A nanobody against Campylobacter TsaB, swap by swap

Our starting design is a nanobody of 122 residues, modelled with all three CDR loops and part of its framework against the target. That target is the TsaB subunit of N6-L-threonylcarbamoyladenine synthase from Candidatus Campylobacter infans, or possibly one domain of it. Every structure and every effect on binding here is computed, and none is measured.

The target's sequence: MLKKMKKIDLLVIALGAPLLVGVYENGSLIESKSFDEQASEALILALCDFNQKYHIQKIIYANTPGSFMGLKVAFVILKSYAIAKDCELFGVSGFALNAGGAIRANKNFCFVQENGKITLKKAEPTSFVLPQSLNDLSLSAQAEPVYCIEPV

The starting nanobody's sequence: QVQLQESGGGLVQAGGSLRLSCAVSGSSFIFDDMGWYRQAPGKQREFVASIFFNGLPIYRDSVKGRFTISRDNAKNTVYLQMNSLKPEDTAVYYCNADTDWGGLGGRAYDYWGQGTQVTVSS

The predicted pose of the binder on its target:
């Protein structure tokens, strides 16, 4: 009788340091990793480790808002994995993962969501938290990065 | 390695205009954020303007409406058009190029030019 690996979902938050990766079984958090260094190597290694331990059904990542390079590289890594392993990739707002707090945009400014609009303000970013449950997240099937900055 | 070279500074009368340029060499990266800072004698370096990869500008309030920042990603160059110059704008202007905070795509890079003097006479 073949042993079945536990089916899980991943949540990846790569909008700032630390990189957070959560493992969810039936929507509940069962394992997490945190990396203080924001290297693409850390995400790749985490995927390799979890792929040996679990059957990954879908991946959710914070696809908005964030820096162009950080979001683009996260998307390429996760999309390549999703294609290679035939799993789905979804996006979620970073604001749903830090209680609607500020998200780092550059060294002087953060993204701030007010009245449904994203603006840039001098502010300190709010830390991200892996939720205990995925059930309240609004997932987007459009997993491409959404930078949420419009020219003025 | 990576070098930022400012040009276009000089002496100008109040109400005049100058256009600063900053060219990046030695880099195959297009930076997420490029901008201008300035430092007057005896004062701290202060933010003037920055521009994101997608062309979105941010300005210090005191220069808004007078200065225009732009970038040419193909030339890896950022520009600052300074109109209606005031004596208070007199400073050394520094170019800055920056990338991704906490991003997975690479290391954070924070590069500075050597500065160009802007002097606005009454």
């Amino acid at each position: 009788m073949l042993k079945k690996m536990k089916k899980i979902d991943l949540l990846v938050i790569a909008l700032g340091a630390p990189l957070l990766v959560g493992v969810y079984e039936n929507g509940s958090l069962i394992e997490s990793k945190s990396f203080d260094e924001q290297a693409s190597e850390a995400l790749i290694l985490a995927l390799c480790d979890f792929n040996q331990k679990y059957h990954i059904q879908k991946i959710i990542y914070a696809n908005t808002p964030g820096s162009f390079m950080g979001l683009k590289v996260a998307f390429v890594i996760l999309k390549s994995y999703a294609i290679a392993k035939d799993c789905e990739l979804f996006g979620v707002s970073g604001f749903a993962l830090n209680a609607g707090g500020a998200i780092r945009a550059n060294k002087n400014f953060c993204f701030v969501q007010e009245n449904g609009k994203i603006t840039l303000k001098k502010a300190e970013p709010t830390s991200f938290v892996l939720p205990q449950s995925l059930n309240d997240l609004s997932l987007s099937a459009q997993a491409e990065p959404v930078y949420c900055i419009e020219p003025v | 390695q990576v070098q930022l070279q400012e040009s276009g500074g000089g002496l100008v009368q109040a109400g005049g205009s100058l256009r600063l340029s900053c060219a990046v060499s030695g880099s195959s990266f297009i930076f997420d954020d490029m901008g201008w800072y300035r430092q007057a004698p005896g004062k701290q370096r202060e933010f003037v303007a920055s521009i994101f990869f997608n062309g979105l500008p941010i300005y210090r309030d005191s220069v808004k409406g007078r200065f225009t920042i732009s970038r040419d990603n193909a030339k890896n160059t950022v520009y600052l058009q300074m109109n209606s110059l005031k004596p208070e704008d007199t400073a050394v202007y520094y170019c800055n190029a920056d990338t991704d905070w906490g991003g997975l795509g690479g290391r954070a890079y924070d590069y500075w030019g050597q500065g160009t003097q802007v002097t606005v006479s009454s």

We number straight along each chain, with no antibody numbering scheme. At one end of the interface, the binder's Leu104, in CDR3, nestles among the target's Ala39, Val73 and Ala74. Nearby, the binder's Asp32 and Asp100 hydrogen bond to the target stretch from Ser67 to Gly70. Further along, the binder's Asp33 hydrogen bonds to the target's Asn106, while its Asn96 and Asp110 hold the target's Lys107. Finally, the binder's Phe47 and Ile58 cover the target's Phe109. A script chooses the swaps, and each trial builds on the running best.

In the first trial, introduce D98T and G106F, both in CDR3, and what you get is no real shift in predicted binding. Asp98 only grazes the target's Lys107, and threonine settles against it. Phe106 reaches the target's Met69, where the glycine merely brushed the target's Gln38. But the binder's Trp101 and Leu104 each give up some packing, so gains and losses may cancel. We keep the starting design.

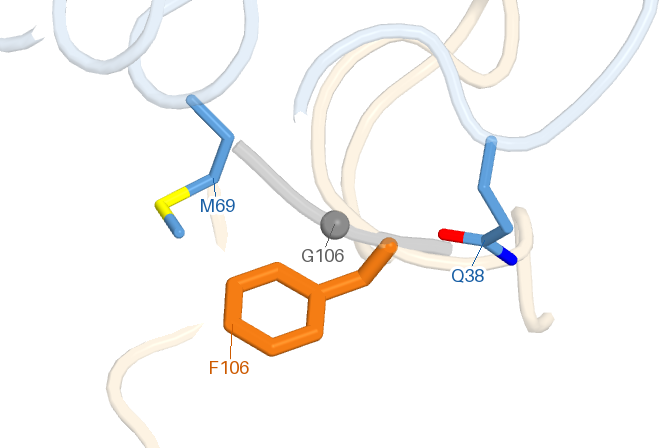
G106F beside the target's Gln38 and Met69, with the old side chain in gray, the new one in orange and target residues in blue. The close-ups each come from a single predicted structure, whose polar contacts are dashed; the discussion ignores those that don't recur across predictions.

The next trial pairs F53Y in CDR2 with D110S in CDR3, and this is likely beneficial for binding, relative to the running best. Tyrosine lies against the target's Phe68, just as phenylalanine did. Ser110 gives up the salt bridge to the target's Lys107, but the binder's Asp98 takes it over, and the binder's Ile30 now meets the target's Met69. Trp101 and Leu104 in the binder lose some packing. We cannot credit either swap alone, and both go into the new running best.

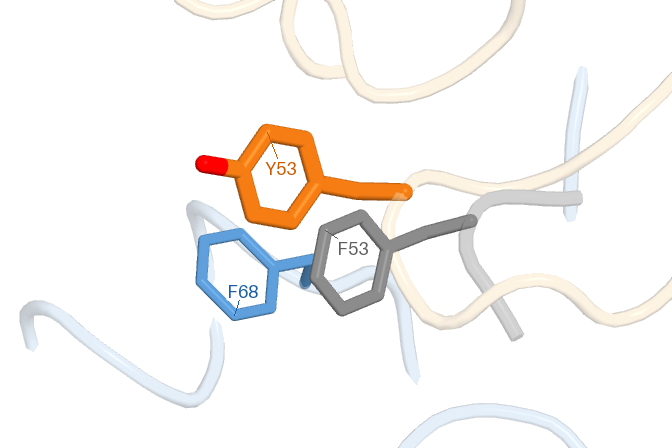
F53Y with the target's Phe68.

Now take F52R in CDR2 with D100V in CDR3. Computationally, this binder compares very unfavorably with the running best. Phe52 rested on the target's Ala105 and Asn106, and Asp100 hydrogen bonded to the target's Ser67. The variant cannot be placed reliably, so we have no new contacts to read. Arginine brings a positive charge near a lysine-bearing loop, and valine cannot make that side-chain hydrogen bond. Either could be responsible, and we keep neither.

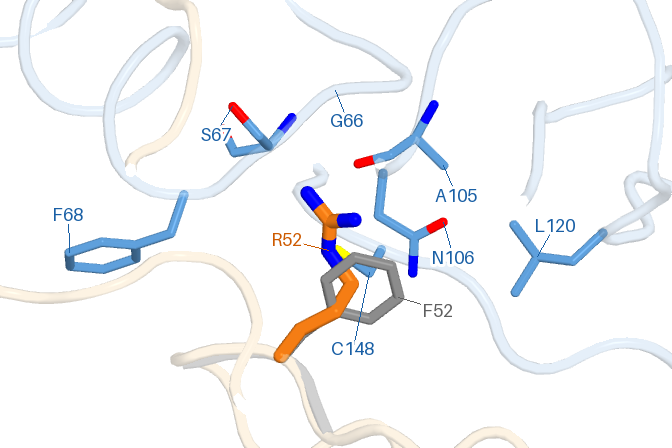
F52R laid onto the earlier design's pose, near the target's Phe68, Ala105, Asn106 and Leu120.

It would seem that D32E, in CDR1, leaves predicted affinity about where it was. Aspartate hydrogen bonds to the target's Ser67 and to the backbone of its Met69. Glutamate lets go of the serine bond but binds the backbone of both Phe68 and Met69. A slightly longer acid can apparently do much the same job. Asp32 stays.

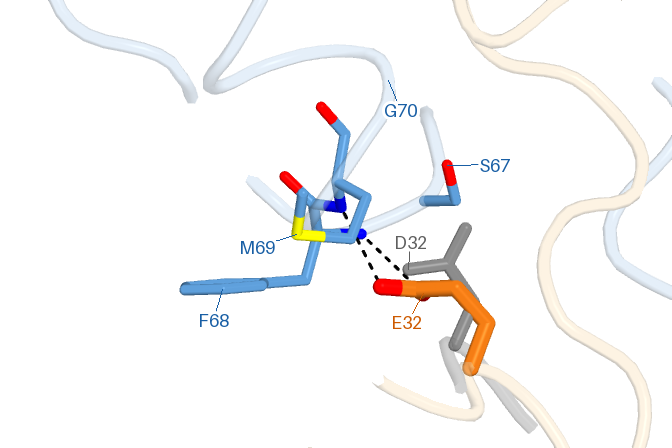
D32E with the target's Ser67, Phe68, Met69 and Gly70.

Introduce W101E and L104V into CDR3, and you get a decline in predicted binding. Trp101 lay across the target's Asn106 and Lys107, whereas glutamate only skims the target's Gln38. Val104 leaves the target's Val73 and Ala74 for its Gly16, Ala17 and Gln38, though it still touches Ala39. The whole pose shifts. Shrinking both hydrophobic side chains plausibly unseats the loop, but we cannot divide the blame. Both swaps are dropped.

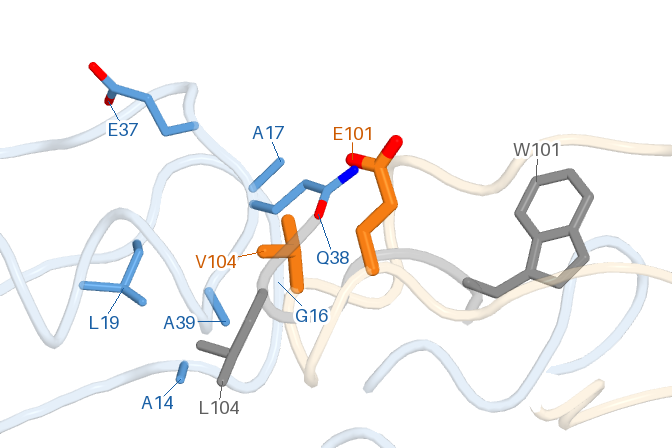
L104V and W101E, with target residues including Gly16, Ala17, Gln38 and Ala39.

G102T, also in CDR3, is predicted to benefit binding relative to the running best. Glycine made a backbone hydrogen bond with the target's Gly16. Threonine loses it and only lightly touches the target's Leu15, Gly16, Ser67 and Gly70. The gains appear elsewhere: the binder's Asp32 bonds to the backbone of the target's Phe68, its Ser50 bonds to the target's Asn106, and its Phe52 reaches the target's Leu120. Perhaps the branched residue restrains the loop and helps the binder settle. Thr102 joins the running best.

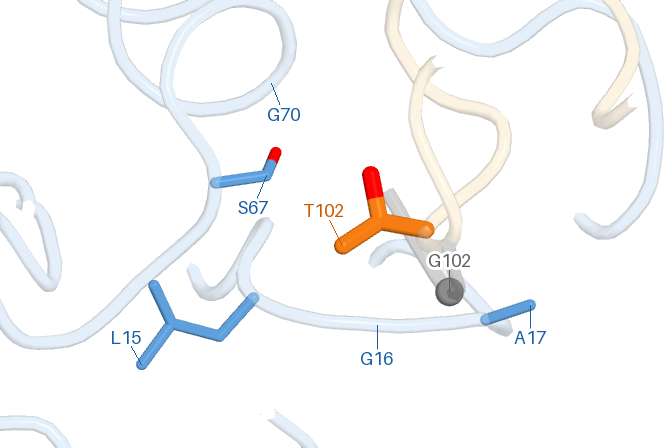
G102T among the target's Leu15, Gly16, Ala17, Ser67 and Gly70.

In the calculation, the binder carrying G55L in CDR2 binds comparably to the running best. Neither glycine nor leucine keeps a lasting contact with the target, so the extra hydrophobic surface probably has nothing to work with. We stay with glycine.

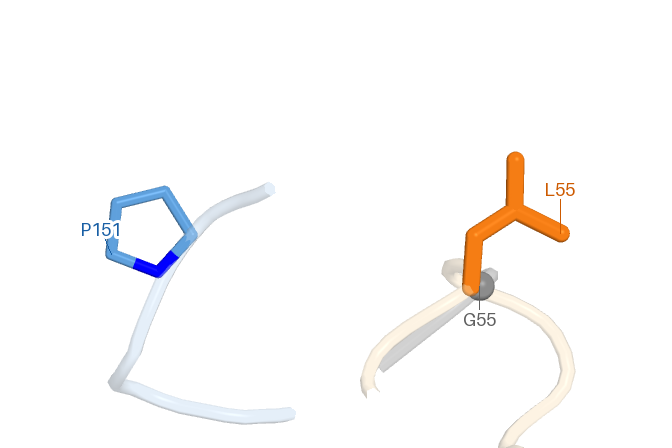
G55L and the target's Pro151.

It would seem that I58D, further along CDR2, leaves predicted affinity far lower. Isoleucine sits against the target's Phe109 and Leu120, and with aspartate no trustworthy pose emerges. A charged group would have to shed water to lie on that greasy patch, which is a likely explanation. Ile58 stays.

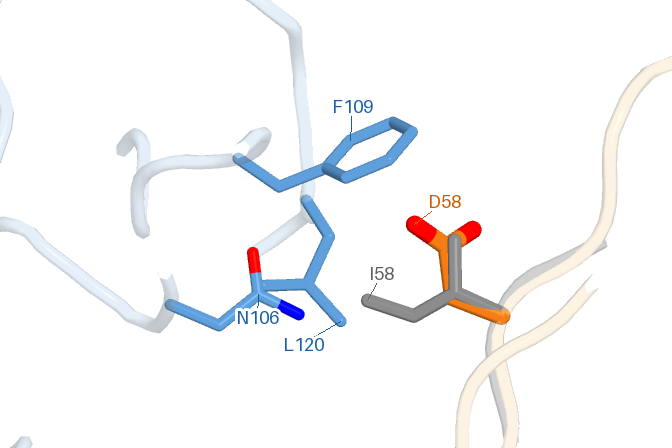
I58D laid onto the earlier design's pose, with the target's Asn106, Phe109 and Leu120.

Introduce D98E in CDR3, and predicted binding declines. Glutamate keeps the aspartate's salt bridge to the target's Lys107 and even adds packing against it. Meanwhile, the binder's Phe52 loses the target's Leu120. The longer side chain may nudge the binder out of position, although the local contacts do not explain the loss. We keep Asp98.

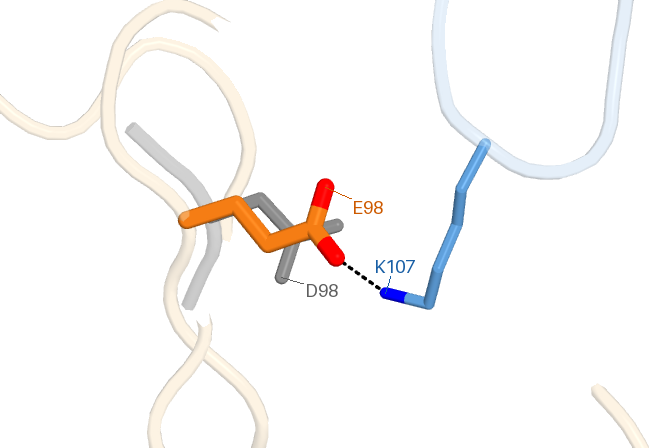
D98E with the target's Lys107.

D32W, in CDR1, is likely very detrimental to binding, relative to the running best. Aspartate fits against the target's Ser67, Phe68 and Met69 and hydrogen bonds to the backbone there. The tryptophan variant finds no dependable placement. Since glutamate was tolerated earlier, this site seems to want an acid that can accept backbone hydrogen bonds, which a bulky indole cannot. The swap is discarded.

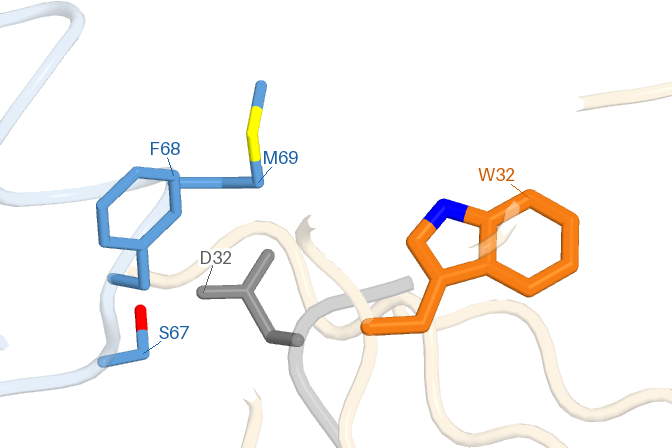
D32W with the target's Ser67, Phe68 and Met69.

Computationally, the binder carrying N54P and P57S in CDR2 binds far less favorably than the running best. Asn54 touched the target's Cys148, and proline meets its Tyr147 and Ile149 instead. Pro57 had no stable contact, and serine just grazes the target's Glu150. The binder's Leu104 gains backbone bonds, but its Tyr37 and Trp112 lose their packing against the target's Lys107, and its Ser50 releases the target's Asn106. Relocating a proline may reshape the loop and tilt the binder. Neither swap is kept.

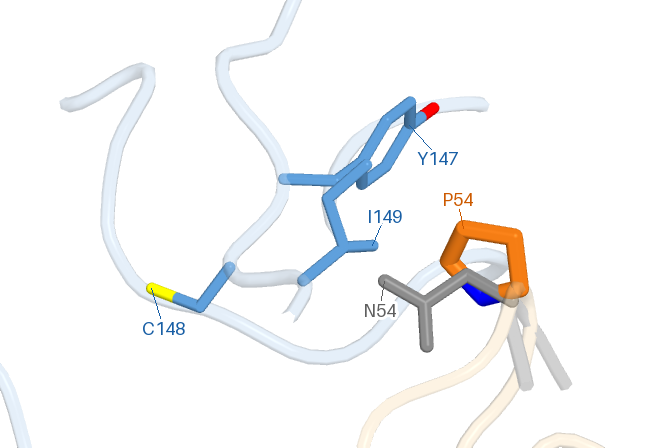
N54P with the target's Tyr147, Cys148 and Ile149.

It would seem that D33I, in CDR1, leaves expected affinity much lower. Asp33 both touches and hydrogen bonds to the target's Asn106. With isoleucine, the model cannot settle on a pose. A branched, nonpolar side chain is probably a poor partner for that amide. Asp33 stays.

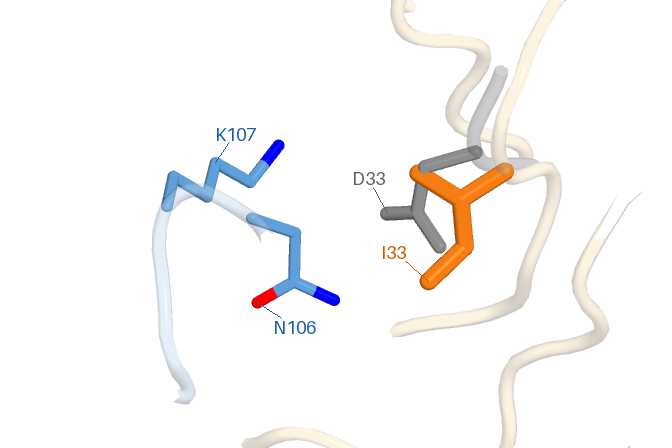
D33I with the target's Asn106 and Lys107.

Introduce N96Q in CDR3, and you get a steep decline in predicted binding. Asparagine hydrogen bonds to the target's Lys107, while glutamine hardly reaches it. The lysine also loses its salt bridge with the binder's Asp98 and its packing with the binder's Tyr37 and Trp112. One extra methylene appears enough to disturb the whole cradle around it. We keep Asn96.

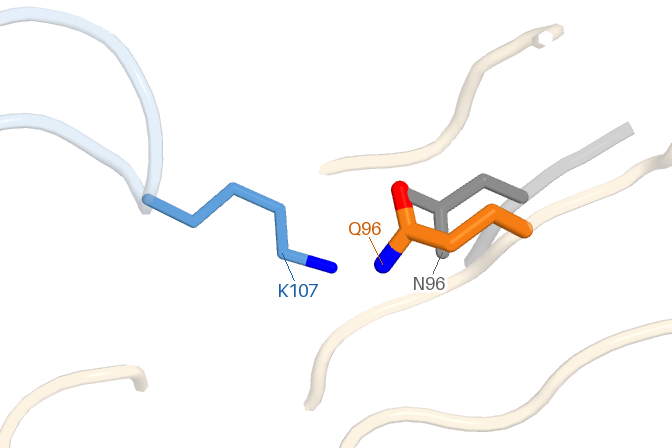
N96Q with the target's Lys107.

D33E, in CDR1, is predicted to be strongly detrimental to binding. Like aspartate, glutamate touches and hydrogen bonds to the target's Asn106. Yet the binder's Ser50 loses its bond to that asparagine, its Phe52 loses the target's Leu120, and its Asp32 loses packing with the target's Met69. Taken with the isoleucine trial, this suggests the position needs a side chain that is short as well as polar. Asp33 is retained.

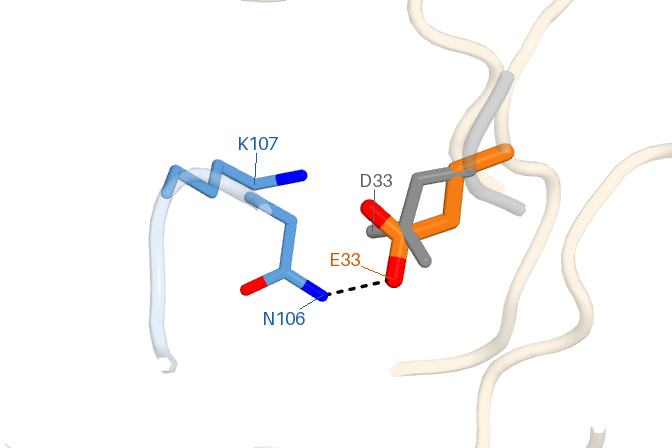
D33E with the target's Asn106 and Lys107.

Computationally, the binder carrying S50T in CDR2 and D100T in CDR3 binds unfavorably compared with the running best. Ser50 hydrogen bonded to the target's Asn106, which threonine only brushes. Thr100 still touches the target's Met69 but lacks the aspartate's bond to its Ser67. Either missing bond could account for the decline, and we keep neither swap.

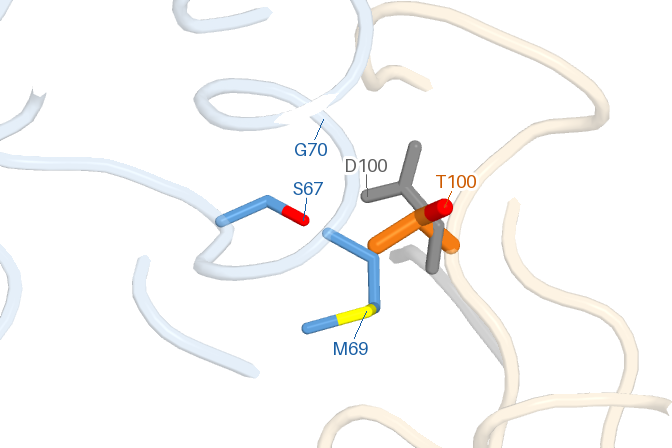
D100T with the target's Ser67, Met69 and Gly70.

It would seem that G105S, in CDR3, leaves predicted affinity higher. Glycine only skimmed the target's Met69 and Val73, whereas serine rests against Met69. A small side chain probably fills a little spare room and may steady the loop. Ser105 joins the running best.

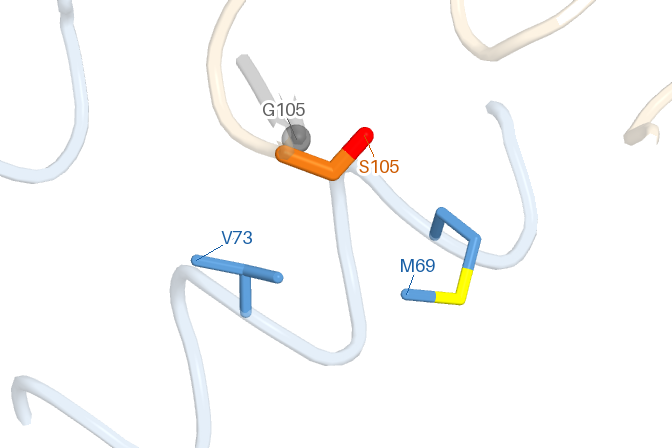
G105S with the target's Met69 and Val73.

That design is the overall best. It carries F53Y, G102T, G105S and D110S, and it is predicted to bind far better than the start, with a confidently modelled interface.

Its sequence: QVQLQESGGGLVQAGGSLRLSCAVSGSSFIFDDMGWYRQAPGKQREFVASIFYNGLPIYRDSVKGRFTISRDNAKNTVYLQMNSLKPEDTAVYYCNADTDWTGLSGRAYSYWGQGTQVTVSS

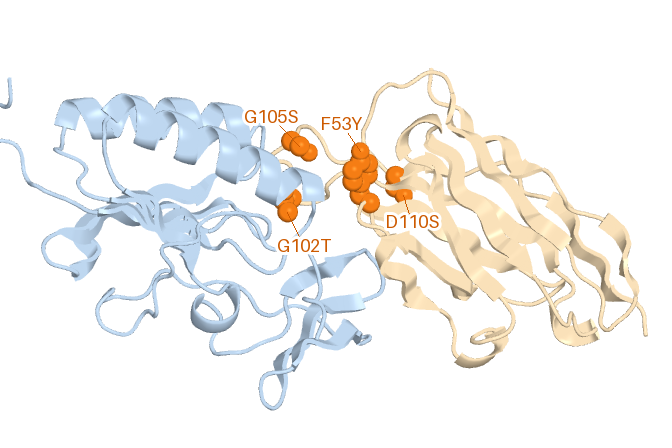
The whole final complex, with the target in pale blue, the binder in pale orange and the side chains that differ from the start as orange spheres.

So what does this target want? The predictions favor short polar side chains around its Asn106 and Lys107: the binder's Asp33, Asn96 and Asp98, and probably Ser50, with Tyr37 and Trp112 flanking the lysine. At the target's Ser67 to Gly70, they favor an acid at binder position 32 and probably aspartate at 100. They favor the binder's hydrophobic Ile58 against the target's Phe109 and Leu120, in company with Phe47 and Phe52. The binder's Trp101 and Leu104 also look worth keeping, though they were only changed together.

The predicted gains come from modest changes: threonine and serine for the glycines at binder positions 102 and 105, and Tyr53 together with Ser110. The predictions argue against putting charge at 58, a bulky ring at 32 or a nonpolar residue at 33, and against the paired proline changes in CDR2. They also argue against lengthening 33, 96 or 98, where even keeping the same functional group weakens modelled binding.